Designing a minibinder against an AIR carboxylase family protein

Our target is an AIR carboxylase family protein from a Thermoleophilia bacterium, or possibly one domain of it: MNDDPHEIQLGHARSAEGPGVSAATREQVEEIFEQFGEAHPPVAFIVASRDEWTAAENAAGELTTRGIDHHTHELSPTRSPEVLDEFLSNAGMRGIRVIIATAGEVPWLPSMVATRTDLPVIGVPMESHTVGGLDTLLATAQAPAGMPVACMGIGNVRNAAIFAARILGAAPLPPRG

We start from this helical minibinder of 63 residues: DEVERVIRRLADTPDADAATLRALKEELMRELRRARDAGDHDTWFATYKALHEVLKRLAERSR

The site to keep in mind takes Ser111, Met112, Thr115, Asp135, Leu138, Ala139 and Gln142 from the target's helices, and Pro107, Trp108, Thr130, Val131, Ala143, Pro144, Ala145 and Met147 from its loops. It is largely hydrophobic, with a few polar groups mixed in. Every structure and outcome here is computed rather than measured, so experiments might tell a different story about binding.

Our first candidate carries R36W, Y48R and L55K, and it ranks worse than the start. It puts a large aromatic group on the binder's second helix and two positive charges on the third. Neither it nor the starting design can be placed reliably on the target, so we have no contacts to explain the difference.

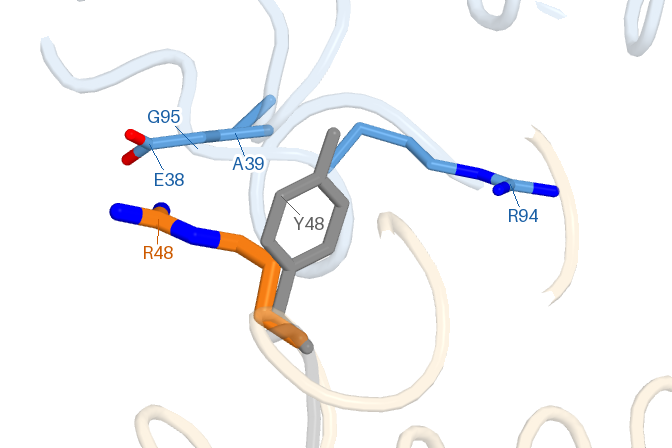
Y48R near target Glu38, Ala39, Arg94 and Gly95, with the old binder laid onto the new pose, the old side chain gray, the new one orange and target residues blue. In every panel, a dashed line is a polar contact in that particular model; only those that persist from model to model count as bonds in the text.

Next we apply F45Y, K49F and L55M to the starting design, and the result is expected to be a weaker binder. The third helix gains a hydroxyl, trades a lysine for a ring and swaps leucine for the more flexible methionine. Its position on the target remains uncertain.

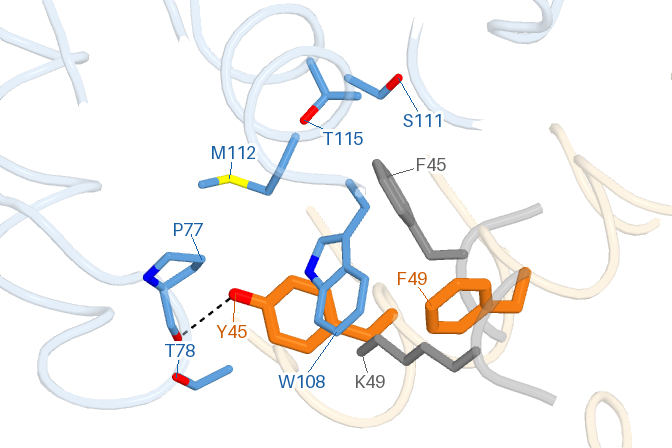
F45Y and K49F with target Pro77, Thr78, Trp108, Ser111, Met112 and Thr115.

The combination of D37E, L51D and L55F also ranks worse than the start. Its sharpest chemical change turns a hydrophobic leucine into a charged aspartate, but without a dependable binding mode we cannot assign blame. We keep the starting design.

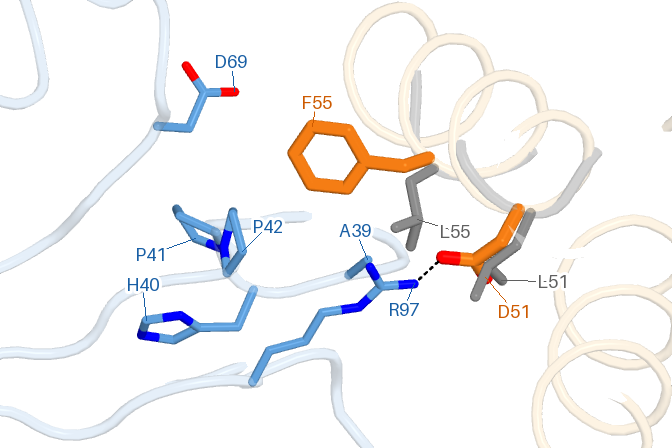
L55F and L51D near target His40, Pro41, Asp69 and Arg97, with the old binder laid onto the new pose.

Now take Y48M alone, which ranks far better. The binder settles into a defined position, with its Met48 resting against target Asp135 and Ala139. A reasonable inference is that a slender, flexible, nonpolar chain fits against this target helix where the broad tyrosine ring does not. The arginine tried earlier is flexible too, but it is charged and came with other mutations. The Met48 candidate becomes the best design so far.

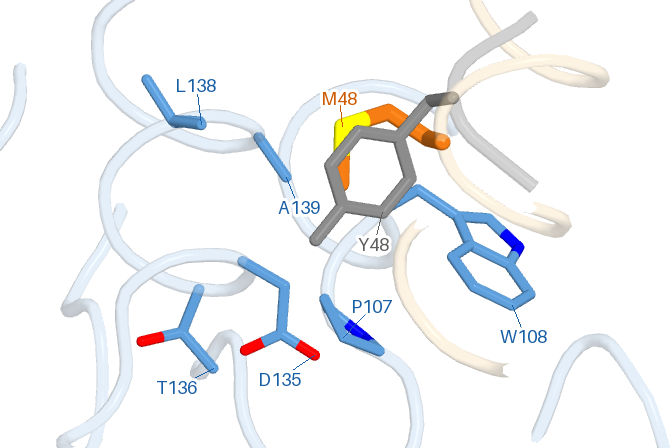
Y48M among target Pro107, Trp108, Asp135, Thr136, Leu138 and Ala139.

Adding H41V, F45L and H52I is predicted to stabilize the complex further. Binder His41 lay against target Pro144, Gly146 and Met147 and hydrogen-bonded to the Ala145 backbone; Val41 meets Thr115 and Met147. Binder Phe45 spread across target Trp108, Ser111, Met112, Thr115 and Met147, whereas Leu45 keeps to Trp108 and Met112. Binder Ile52 gives up the histidine's hydrogen bonds to target Asp135 and the Glu105 backbone, and sits against Pro107, Trp108 and Asp135.

Other contacts shift as well. Binder Arg36 gains hydrogen bonds to target Gln142 and Ala145, binder Trp44 exchanges target Met147 for Trp108, and binder Met48 leaves target Asp135. Smaller aliphatic side chains may let the helix seat better, though we cannot separate their contributions. All three are carried forward.

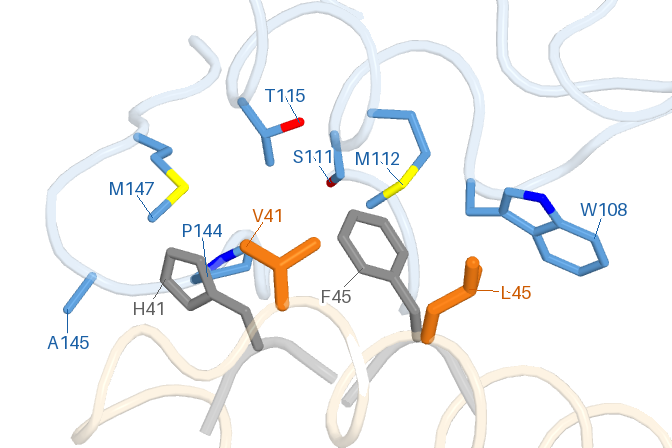
H41V and F45L with target Trp108, Met112, Thr115, Pro144, Ala145 and Met147.

On this background, R36A is predicted to be damaging. Alanine retains the backbone hydrogen bond with target Ala145 and some contact with Gln142, but loses arginine's hydrogen bond to that glutamine. Farther off, binder Leu51 loses target Leu138 and binder Ile52 loses target Asp135, although binder Val41 picks up target Pro144. The arginine side chain seems to help hold the binder in register, and it stays.

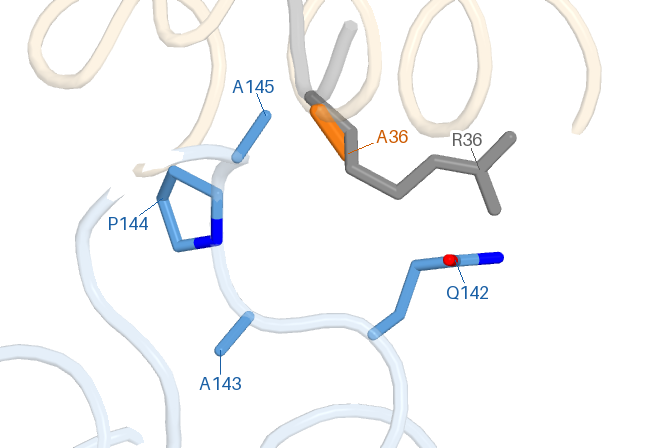
R36A beside target Gln142, Ala143, Pro144 and Ala145.

With W44F, M48F and K49L, we get a candidate expected to be a far weaker binder, and it no longer has a reliable position. In the best design so far, binder Trp44 touches target Trp108, Ser111, Met112, Ala139 and the stretch from Gln142 to Pro144, and hydrogen-bonds to the Gln142 backbone. Phenylalanine's ring cannot make that bond. M48F also restores a ring where methionine meets target Leu138 and Ala139, and K49L changes a neighbor of target Trp108. The first two are plausible culprits, but neither is tested alone.

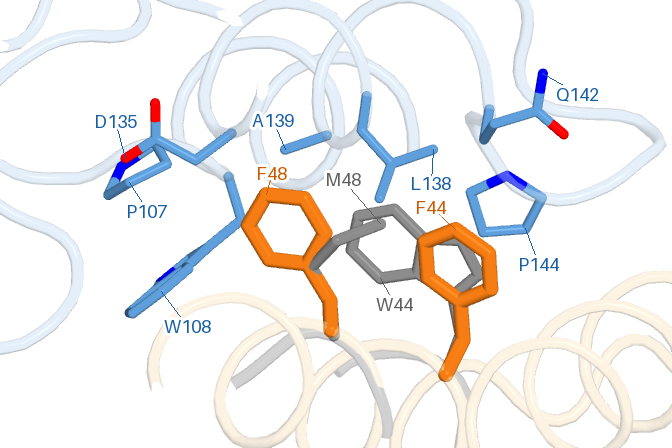
W44F and M48F laid onto the earlier design's pose, near target Trp108, Leu138, Ala139, Gln142 and Pro144.

K49Q is predicted to be tolerated, ranking about level with the best design so far. Glutamine lies against target Trp108 as lysine does, which suggests that this contact does not need a positive charge. With nothing gained, we keep binder Lys49.

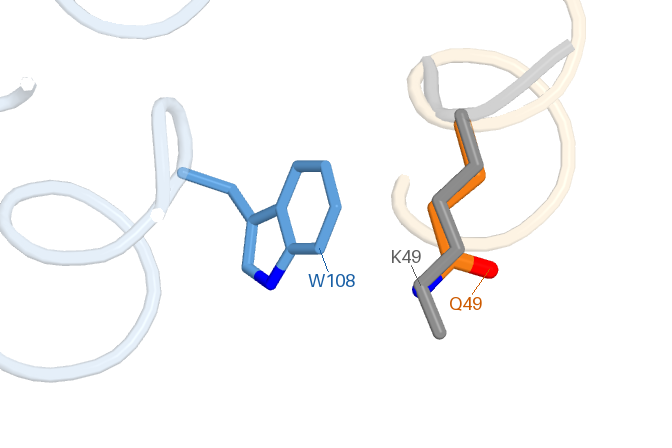
K49Q next to target Trp108.

Near the binder's C terminus, R61K leaves the ranking essentially unchanged. Neither side chain makes a lasting contact with the target, and the charge is preserved, so there is little for the interface to notice. Binder Arg61 remains.

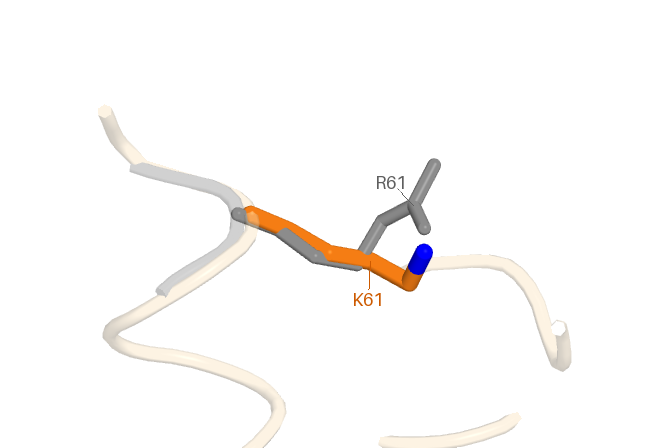
R61K, with no target residue close enough to be drawn.

Together, K49E, L51K and I52L are predicted to destabilize the complex greatly. The original side chains cover target Trp108, Leu138, Pro107 and Asp135, while the candidate cannot be placed with any certainty. Putting a charge where binder Leu51 meets target Leu138 could well be costly. But the acid at binder position 49 and the altered branching at 52 could also contribute, and we keep none of them.

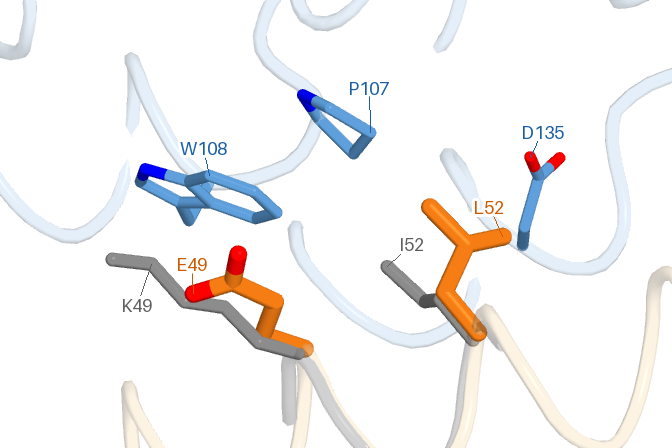
I52L and K49E laid onto the earlier design's pose, near target Pro107, Trp108 and Asp135.

The candidate with L32Y, D37V and K56L ranks far worse than the best design so far. Beforehand, binder Leu32 rests on target Gln142, binder Asp37 grazes target Ala145, and binder Lys56 meets target Thr130. Afterward, no trustworthy arrangement emerges. Tyrosine might crowd the area around that glutamine, but with three simultaneous mutations this is only a guess.

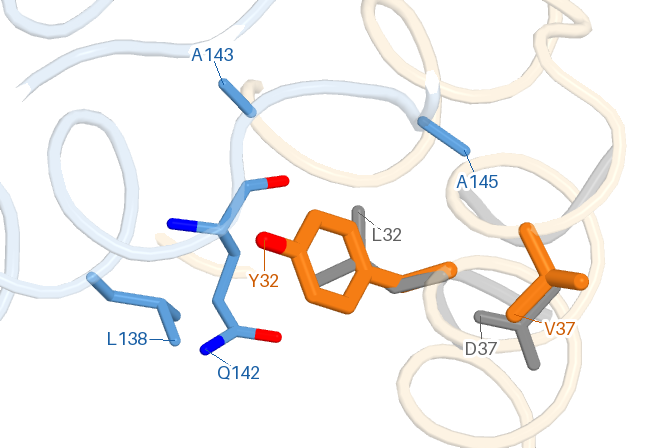
L32Y and D37V laid onto the earlier design's pose, near target Leu138, Gln142, Ala143 and Ala145.

L55V on its own is expected to give a weaker binder. The leucine brushes target Val131 and Leu138, and the shorter valine reaches only Val131. Such light contacts explain little. Valine is also less favorable in a helix, so part of the cost may lie within the binder. We retain the leucine.

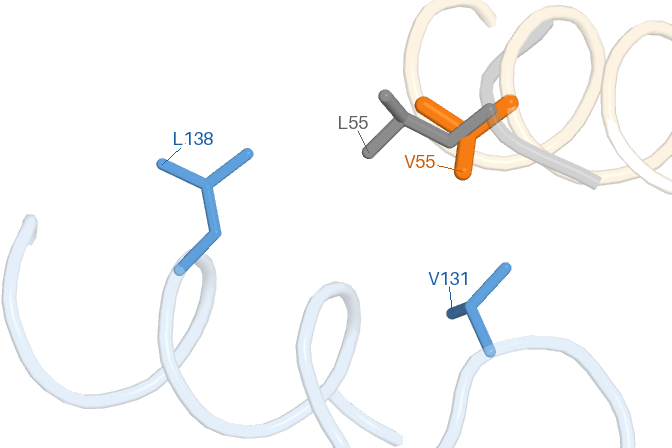
L55V with target Val131 and Leu138.

Now consider D37A, V41I and L45M, a set predicted to be severely damaging. Binder position 37 still skims target Ala145, position 41 still meets Thr115 and Met147, and position 45 still meets Trp108 and Met112. The contacts do not explain this drop, and the set is discarded. Notice that keeping the same neighbors is no guarantee of keeping the same predicted binding.

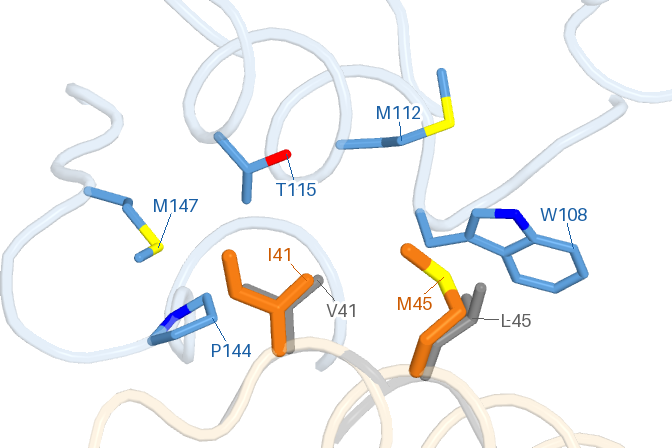
V41I and L45M among target Trp108, Met112, Thr115, Pro144 and Met147.

The mutation I52V ranks about the same as the best design so far. Valine maintains the contacts with target Pro107, Trp108 and Asp135, while binder Val41 gains target Pro144. Isoleucine's extra carbon appears dispensable here, but removing it brings no clear benefit, so Ile52 stays in the binder.

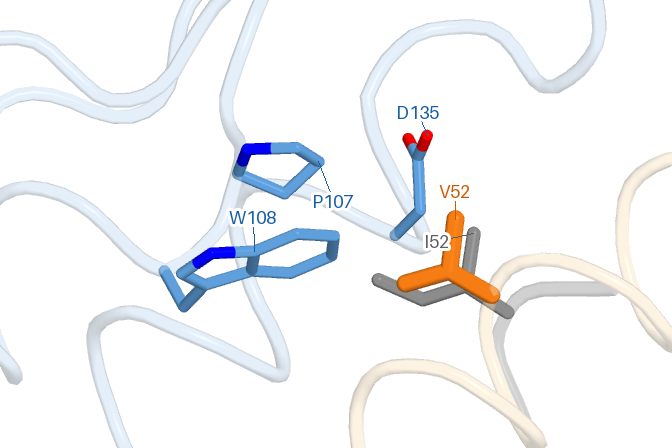
I52V facing target Pro107, Trp108 and Asp135.

Introducing A18E, L24F and K56Y is predicted to be advantageous. Where binder Lys56 touched only target Thr130, Tyr56 lies across Thr130, Val131 and Asp135 and forms a hydrogen bond to the aspartate. Tyrosine suits such a mixed patch, offering a ring to the loop and a hydroxyl to the carboxylate. Binder positions 18 and 24 have no persistent target contact before or after. The tyrosine is thus the likeliest explanation, although the other two could act through the binder's fold. We keep all three.

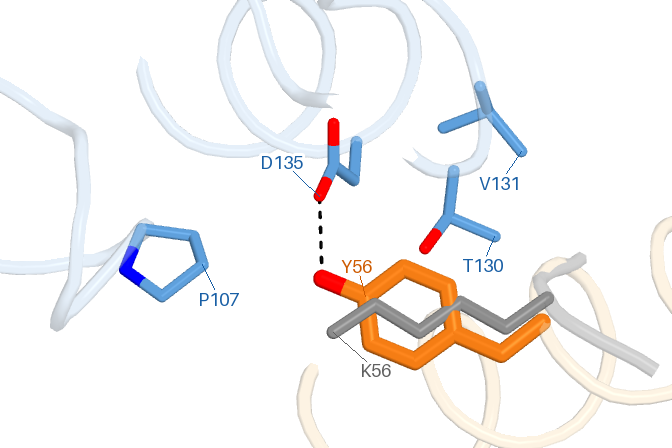
K56Y with target Pro107, Thr130, Val131 and Asp135.

From that design, R36I, L45I and A59L produce a candidate that ranks far worse and has no dependable binding mode. Isoleucine cannot reproduce the side-chain hydrogen bond from binder Arg36 to target Gln142, which echoes what we saw with alanine. L45I changes the shape presented to target Trp108 and Met112, and A59L adds bulk where alanine just reaches target Thr130 and Val131. Any of these may contribute, and none is adopted.

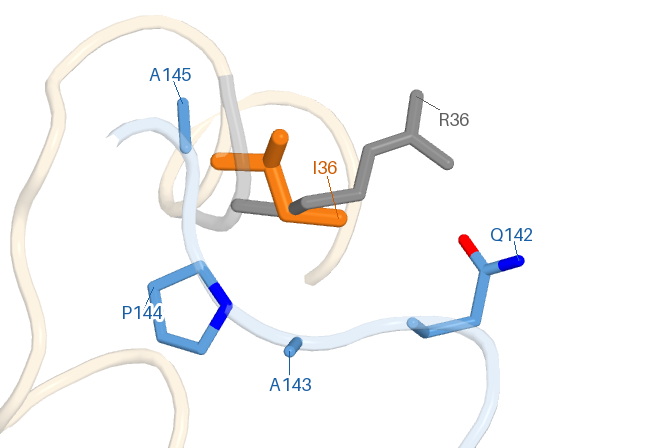
R36I laid onto the earlier design's pose, beside target Gln142, Ala143, Pro144 and Ala145.

The best design overall therefore carries A18E, L24F, H41V, F45L, Y48M, H52I and K56Y. It ranks far better than the start, and its interface is predicted with confidence. Here is its sequence: DEVERVIRRLADTPDADEATLRAFKEELMRELRRARDAGDVDTWLATMKALIEVLYRLAERSR

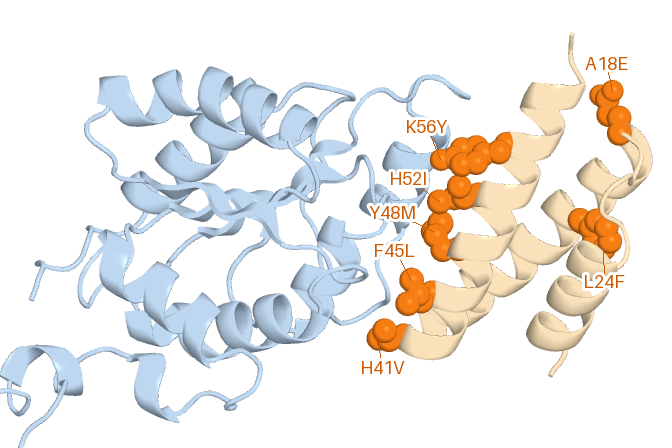
The whole final complex, with the target pale blue, the binder pale orange and side chains that differ from the start as orange spheres.

So what does this target want from a binder? The predictions favor a mostly hydrophobic face on the third helix, built around binder Trp44, with its broad contacts and its hydrogen bond to the target's Gln142 backbone. Beside it, they favor a flexible methionine at binder position 48, over target Leu138 and Ala139. Compact aliphatic residues complete that face: valine at 41 for target Met112, Thr115 and Met147, leucine at 45 for Trp108 and Met112, leucine at 51 for Leu138, and isoleucine or valine at 52 for Pro107 and Trp108.

Toward the ends of this patch, the predictions favor side chains that both pack and hydrogen-bond, with binder Arg36 reaching target Gln142 and binder Tyr56 reaching target Asp135. Binder position 49 accepts lysine or glutamine. The clearest things to avoid in the binder are tyrosine at 48, alanine at 36 and valine at 55. Replacing Trp44, putting a charge at 51 or reshaping Val41 and Leu45 also looks risky, though those warnings rest on mutations made in combination.